# Designing a helical minibinder for a TetR family regulator

A proline sits in a short loop within a binding site otherwise built mostly of helices, where leucines lie among acidic and basic side chains. The target is a TetR family transcriptional regulator C-terminal domain-containing protein from Phenylobacterium sp., possibly just one domain of it.

Target sequence: QYFPTKDDLIRALIQADLAEELDLVRLVNEADTLAEGLERTIRLSTTGPENLSSLSLRLEILAEAARNPRIAAEVCEADAQMTAAVADMIARRQQAGEVSADIKPGPAAELILSLFDGMIGRLAFADSDPEALARAATHLILAGLGVTRHPVD

Starting binder, 88 residues: MLSPEEYLEEFIAFAAEKAKEHKGNKLVVKAAEFAAREFEGLVKEEKAKGNPDLKKVKREYKQSKKLLNLTIEKLPLMDIYRKYFGLN

The predicted pose of the binder on its target:
Amino acid sequence: QYFPTKDDLIRALIQADLAEELDLVRLVNEADTLAEGLERTIRLSTTGPENLSSLSLRLEILAEAARNPRIAAEVCEADAQMTAAVADMIARRQQAGEVSADIKPGPAAELILSLFDGMIGRLAFADSDPEALARAATHLILAGLGVTRHPVD
Amino acid sequence: MLSPEEYLEEFIAFAAEKAKEHKGNKLVVKAAEFAAREFEGLVKEEKAKGNPDLKKVKREYKQSKKLLNLTIEKLPLMDIYRKYFGLN
């Protein structure tokens, strides 16, 4: 049995986070509508039991990245992959006519991910209602992307 | 093809097995319970339509299992980090 180094564990955690996040994007891509996919995945990622447990570790990883170029490179690469996945998600929905053609997928992806990071931080420290915040975030994102929600059964 | 009820039963069993495999980790147990409740909600919502989309239920079942597995893989790494390198 092998005891991994601190760097090895941090890299594994970064990759595990990335795998979860990419799978959430896949859930959105496979959903019938962008609205349904975002509603589900935002709820899953913000109301699950691990979010508070993950925040303090994320802060430790960011602090380590500030002092450790190898960890900084891993964080940067994981962020680039997630940003590209979200931008592709937006572009696919643009081609399908769900997202406004005026939206630039890259900057939109960056802002959506920034909103997510802020939400998780608030849920860890503020007395916010997770369900209400998740619904509000979903509505803000859909409005910002120019999505018209269809009331179909 | 399984019915929505059969997929729900299969997912509850899957989540229970994961909780049992990791019973010493309270976050894994909570994550499995959360996943089961979320999938149950999806199945109930689909059944309420009167004409459930069975392909959608099957897709959601597979996706829910994959996501739970990914979540579960992460949680033990967090515990190891905290035990040997972390603060609390």

All structures and outcomes here are computed, and none is measured in a laboratory. The binder meets the target through its second and third helices. Each trial makes one substitution in the template, meaning the best design so far, which is initially the starting binder.

## 1. Phe34→Leu

Phe34→Leu scores far below the template. In binder helix 2, the phenylalanine rests against the target's Leu44, Thr47, Gly48 and Pro49. The variant cannot be placed reliably on the target. Leucine is also hydrophobic, but probably cannot cover this helix-to-loop junction as a broad, flat ring does.

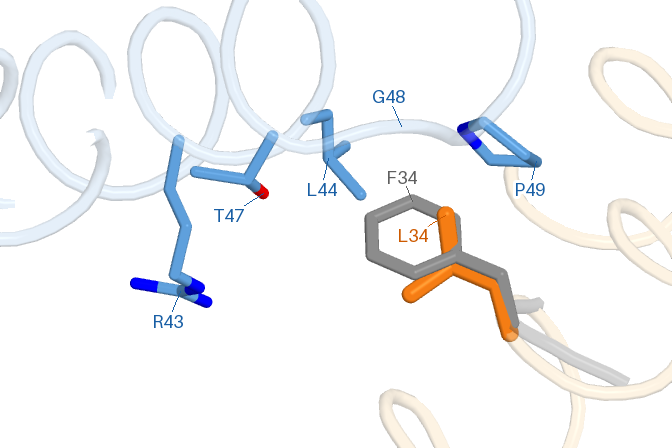
Phe34→Leu overlaid on the template's pose, with the old side chain gray, the new one orange, and target residues, including Leu44, Thr47 and Pro49, blue. These views use one predicted model apiece and draw its polar contacts as dashes; a bond that most other predictions lack is treated as absent in the text.

## 2. Leu75→Ala

With Leu75→Ala, the design is far inferior by the score. The leucine, in helix 3, lies against the target's Glu50, and no dependable binding geometry emerges without it. Even a charged residue offers carbon atoms for packing, and alanine may be too short to reach them.

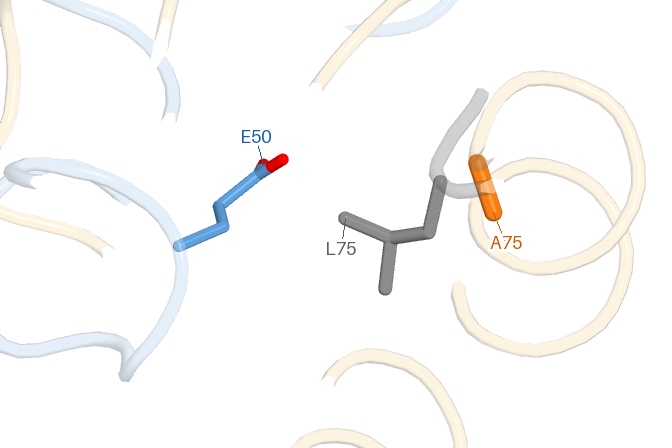
Leu75→Ala overlaid on the template's pose, beside target Glu50.

## 3. Met78→Gln

Met78→Gln falls far below the template in score. The methionine extends from helix 3 to the target's Ser53, Ser54 and Leu57, whereas the variant's placement is uncertain. Glutamine has similar length, so the likely problem is burying a polar amide where a nonpolar chain fits.

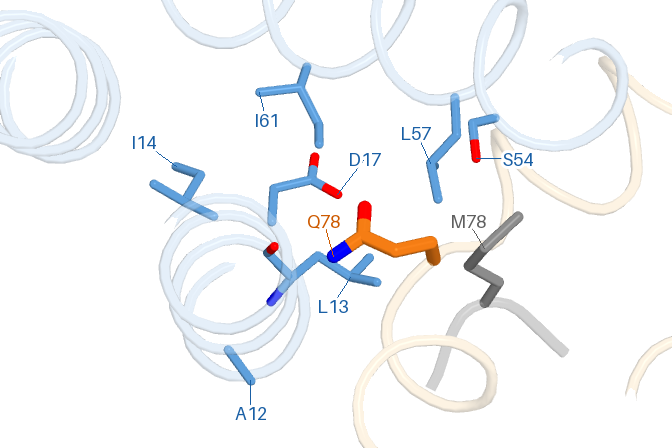
Met78→Gln overlaid on the template's pose, near target Leu13, Ser54 and Leu57.

## 4. Tyr84→Asp

Tyr84→Asp is inferior by a wide margin in score, and yields no trustworthy model of the complex. This tyrosine, late in helix 3, has no consistent contact with the target, so the contacts do not explain the loss.

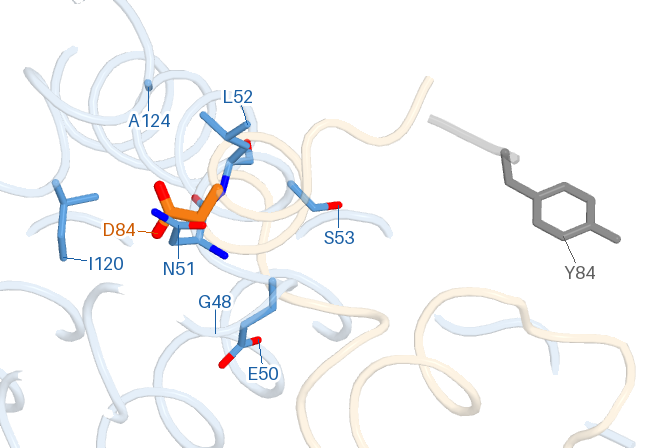
Tyr84→Asp overlaid on the template's pose, with target Glu50, Leu52 and Ser53.

## 5. Lys66→Asn

The Lys66→Asn variant scores far below the template. From helix 3, the lysine lies along the target's Asp23 and forms a salt bridge with it, despite the nearby positive charge of target Arg26. Asparagine leaves the binding mode unresolved, plausibly because it has neither the reach nor the charge for that pairing.

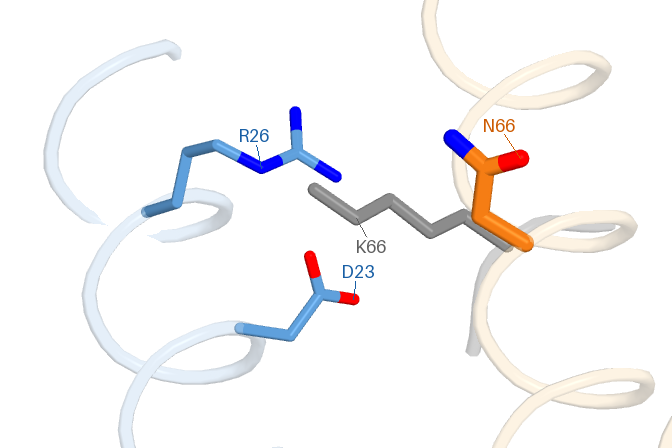
Lys66→Asn overlaid on the template's pose, beside target Asp23 and Arg26.

## 6. Glu38→Leu

By the score, Glu38→Leu is greatly inferior. The glutamate, in helix 2, touches the target's Arg43 and Leu44 and forms a salt bridge with the arginine. No reliable pose is found for the variant. Leucine could supply nonpolar contact but cannot balance Arg43, which suggests that the charge matters.

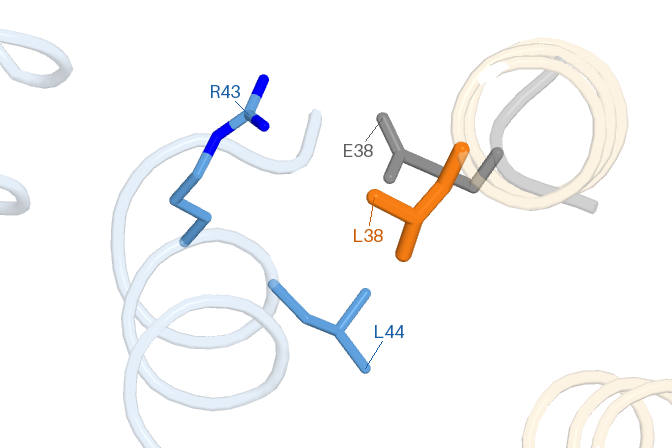
Glu38→Leu beside target Arg43 and Leu44.

## 7. Met78→His

Met78→His scores far below the template, with no well-defined docking arrangement. A rigid, polar ring replaces the flexible chain that meets the target's Ser53, Ser54 and Leu57. Together with glutamine, this points to a preference for a nonpolar side chain.

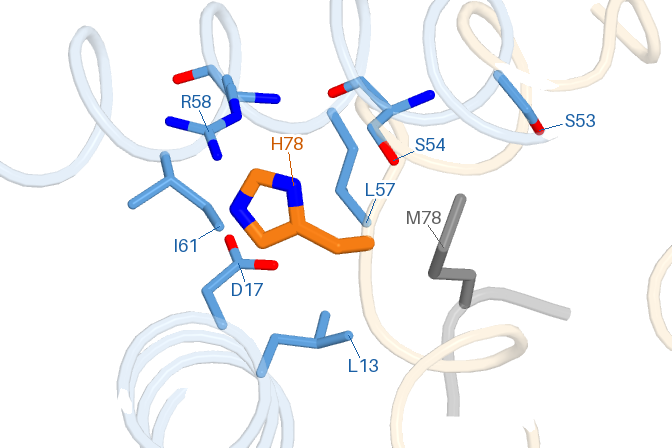
Met78→His overlaid on the template's pose, near target Ser53, Ser54 and Leu57.

## 8. Gln63→Val

Gln63→Val is inferior by the score. The glutamine, in helix 3, rests on the target's Leu27 and hydrogen-bonds to its Glu30 and Arg40, since an amide can both donate and accept. Valine keeps the Leu27 contact but loses both bonds, the likely cost. Elsewhere, binder Lys74 gains packing against target Glu20 and loses its salt bridge to Glu50.

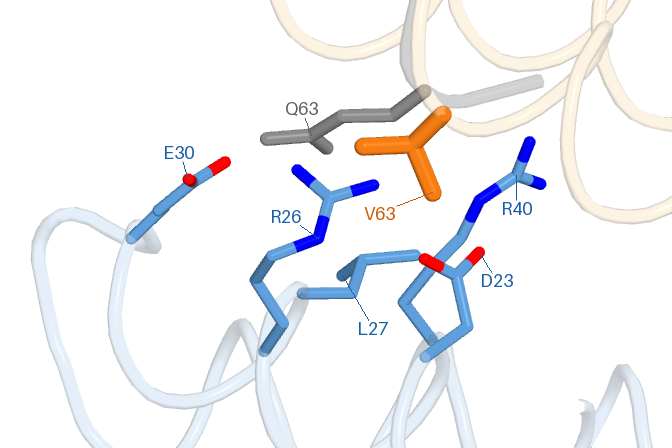
Gln63→Val among target Leu27, Glu30 and Arg40.

## 9. Tyr84→Glu

Tyr84→Glu leaves the score far below the template's. Neither side chain holds a steady target contact, although binder Lys74 loses its salt bridge to target Glu50. Both acids fare badly here, perhaps because the ring supports the binder's own structure or because negative charge is unwelcome. The contacts do not settle it.

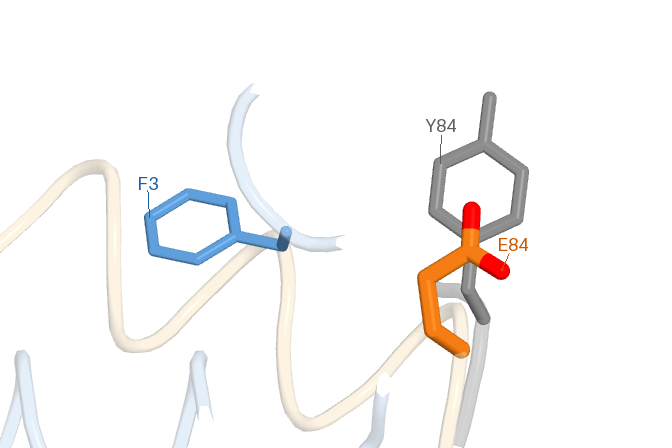
Tyr84→Glu with target Phe3.

## 10. Lys66→Arg

Lys66→Arg scores above the template and is carried forward. Arginine keeps the packing and salt bridge with the target's Asp23 and adds packing against its Arg26. Binder Leu77 also picks up target Leu9. Flat guanidinium groups can stack despite their like charges, which may give arginine its advantage.

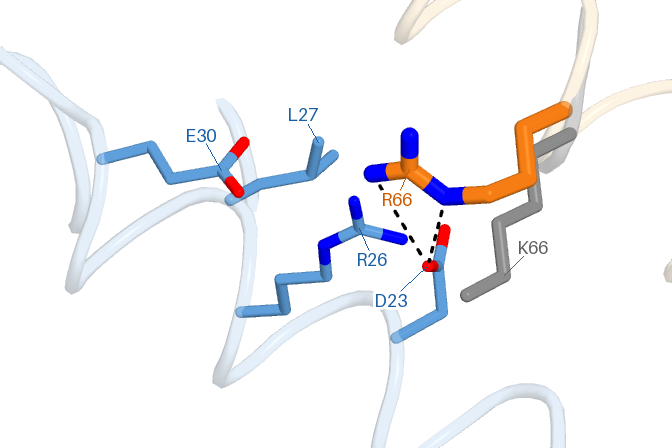
Lys66→Arg beside target Asp23, Arg26 and Glu30.

## 11. Arg66→Ser

Arg66→Ser is inferior to the new template by the score. Serine hydrogen-bonds to the target's Asp23 and Arg26 but gives up the salt bridge and the packing against both. Binder Glu38 also stops packing against target Arg43. As with asparagine, a short neutral group seems a poor replacement for a long positive one.

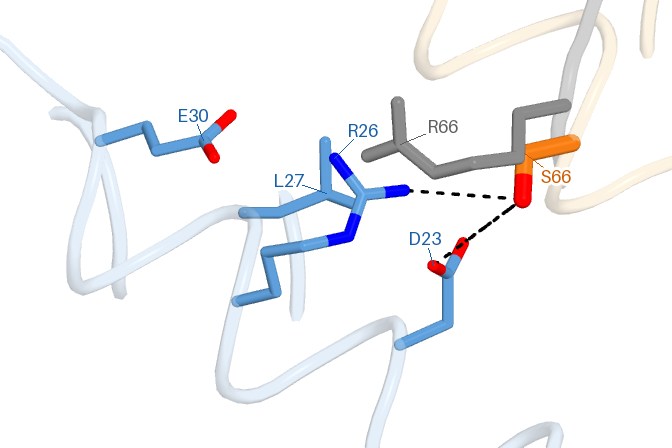
Arg66→Ser beside target Asp23 and Arg26.

## 12. Gln63→Ile

Gln63→Ile scores far below the template. Like valine, isoleucine retains the target's Leu27 but cannot hydrogen-bond to Glu30 or Arg40. Packing shifts elsewhere: binder Arg59 and Leu67 gain contacts, while Glu38, Arg66 and Lys74 lose some. Both variants suggest that nonpolar contact cannot replace the amide's bonds.

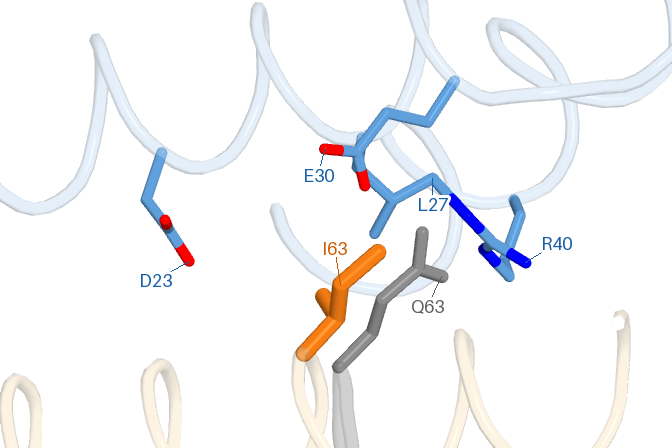
Gln63→Ile among target Leu27, Glu30 and Arg40.

## 13. Leu77→Val

The score for Leu77→Val lies far below the template's. This helix 3 leucine nestles against the target's Phe3, Leu9, Ala12 and Leu13, while the variant has no convincing placement. Valine is shorter and branches next to the backbone, so it may both underfill the patch and suit the helix less well.

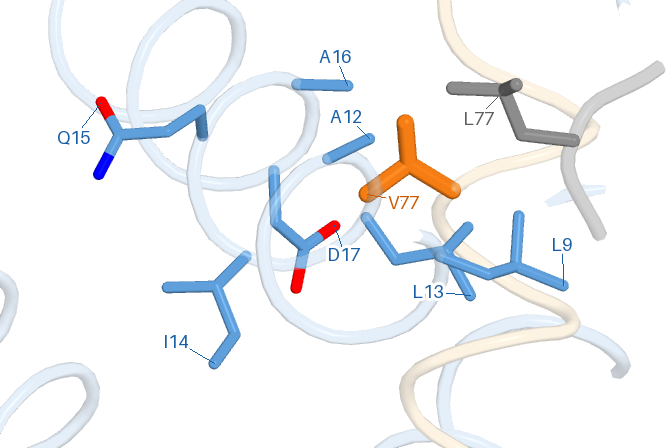
Leu77→Val overlaid on the template's pose, near target Leu9, Ala12 and Leu13.

## 14. Ile12→Lys

Ile12→Lys is superior by the score and joins Arg66 in the template. The position lies in binder helix 1, and neither residue makes sustained contact with the target. An effect on the binder's own fold or overall charge is possible, but the contacts offer no explanation.

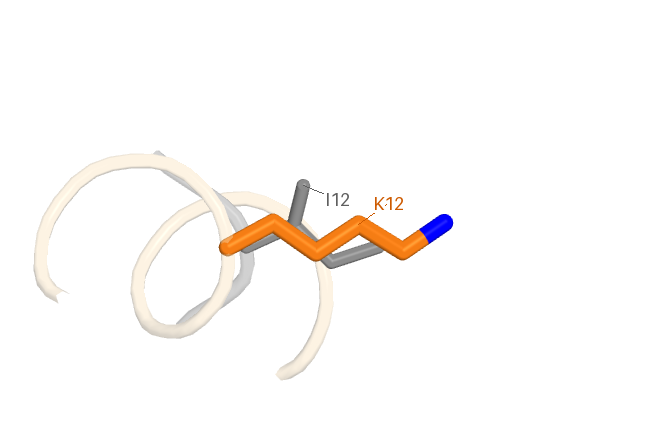
Ile12→Lys, with no target residue close enough to be drawn.

## 15. Tyr81→Arg

Tyr81→Arg proves far inferior by the score. The tyrosine, in helix 3, touches the target's Lys6, Leu9, Ile10, Leu13, Leu57 and Glu60, and hydrogen-bonds to that glutamate. The variant's position on the target is uncertain. Arginine could in principle pair with Glu60, but probably pays for bringing charge into a largely hydrophobic pocket.

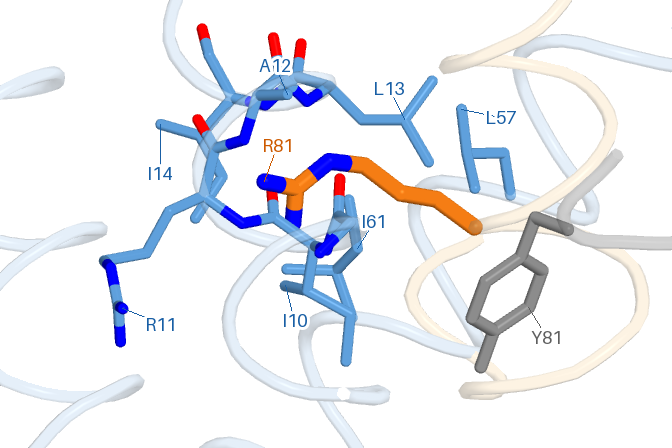
Tyr81→Arg overlaid on the template's pose, near target Leu9, Ile10, Leu13 and Leu57.

## 16. Leu77→Glu

Leu77→Glu scores far below the template and gives no dependable complex. The target's Leu9, Ala12 and Leu13, which the leucine covers, offer a carboxylate no side-chain partner. Taken with valine, this implies that the position needs both nonpolar character and enough reach.

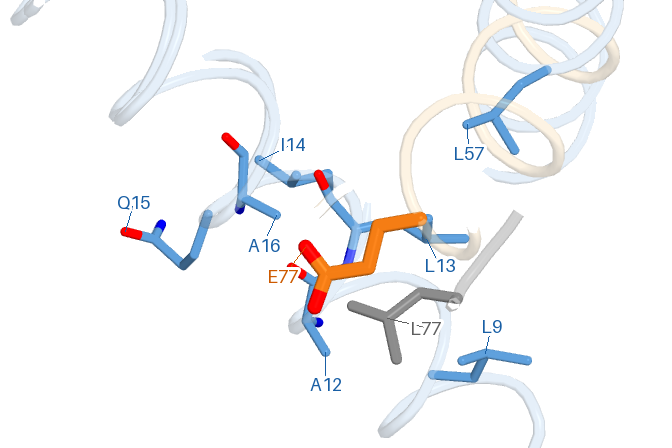
Leu77→Glu overlaid on the template's pose, near target Leu9, Ala12 and Leu13.

## 17. Arg59→Pro

With Arg59→Pro, the design scores below the template. The arginine, in helix 3, forms a salt bridge with Asp32 in a target loop, whereas proline keeps no regular contact. Binder Lys49 gains a salt bridge to target Glu36, apparently not enough to compensate. Proline also tends to disrupt helices, so lost charge and backbone strain cannot be separated.

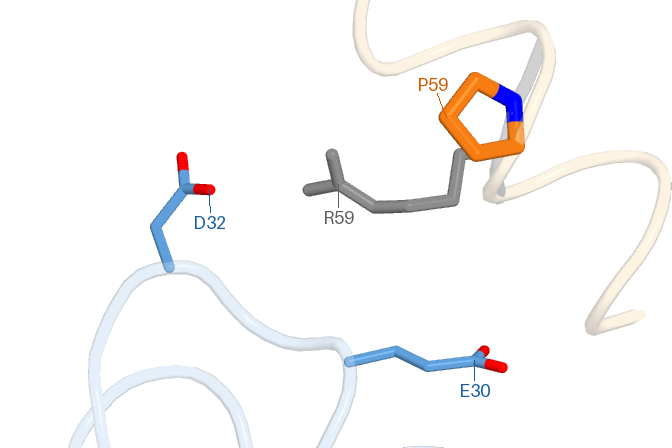
Arg59→Pro near target Glu30 and Asp32.

## What the predictions favor

The best design carries Ile12→Lys + Lys66→Arg. It scores far above the starting binder, and its interface is predicted with confidence.

Final sequence: MLSPEEYLEEFKAFAAEKAKEHKGNKLVVKAAEFAAREFEGLVKEEKAKGNPDLKKVKREYKQSKRLLNLTIEKLPLMDIYRKYFGLN

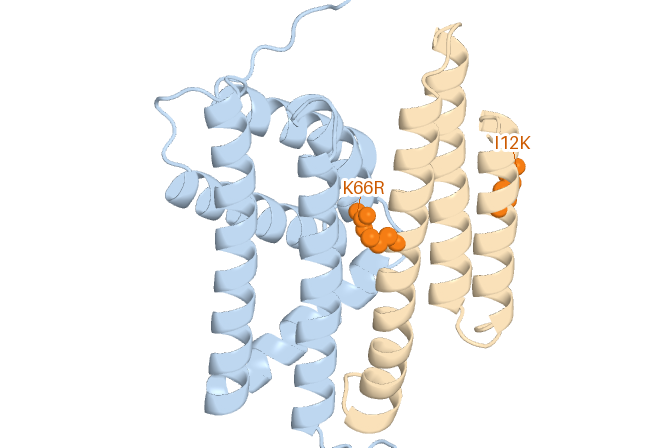
The final complex, with the target pale blue, the binder pale orange, and the side chains that differ from the start as orange spheres.

The predictions favor a long third helix with two kinds of surface. Its later turns need sizeable, uncharged side chains: Leu77, Met78 and Tyr81 cover the target patch around Leu9, Leu13 and Leu57, and Leu75 rests on target Glu50. Its earlier turns need matched polar groups: Arg59 for target Asp32, the Gln63 amide for Glu30 and Arg40, and Arg66 for Asp23 and, in the final model, Glu30. Binder Lys74 pairs with target Asp17 and Glu20, though it is never substituted.

From helix 2, the models favor an aromatic ring at binder position 34 against the target's Pro49 loop and an acid at 38 facing its Arg43. They also prefer binder Lys12 and Tyr84, for reasons the contacts leave open.

The changes to avoid, by these predictions, are smaller side chains at binder positions 34, 75 and 77, polar or charged replacements at 77, 78 and 81, nonpolar ones at 38 and 63, short neutral ones at 66, acids at 84 and proline at 59.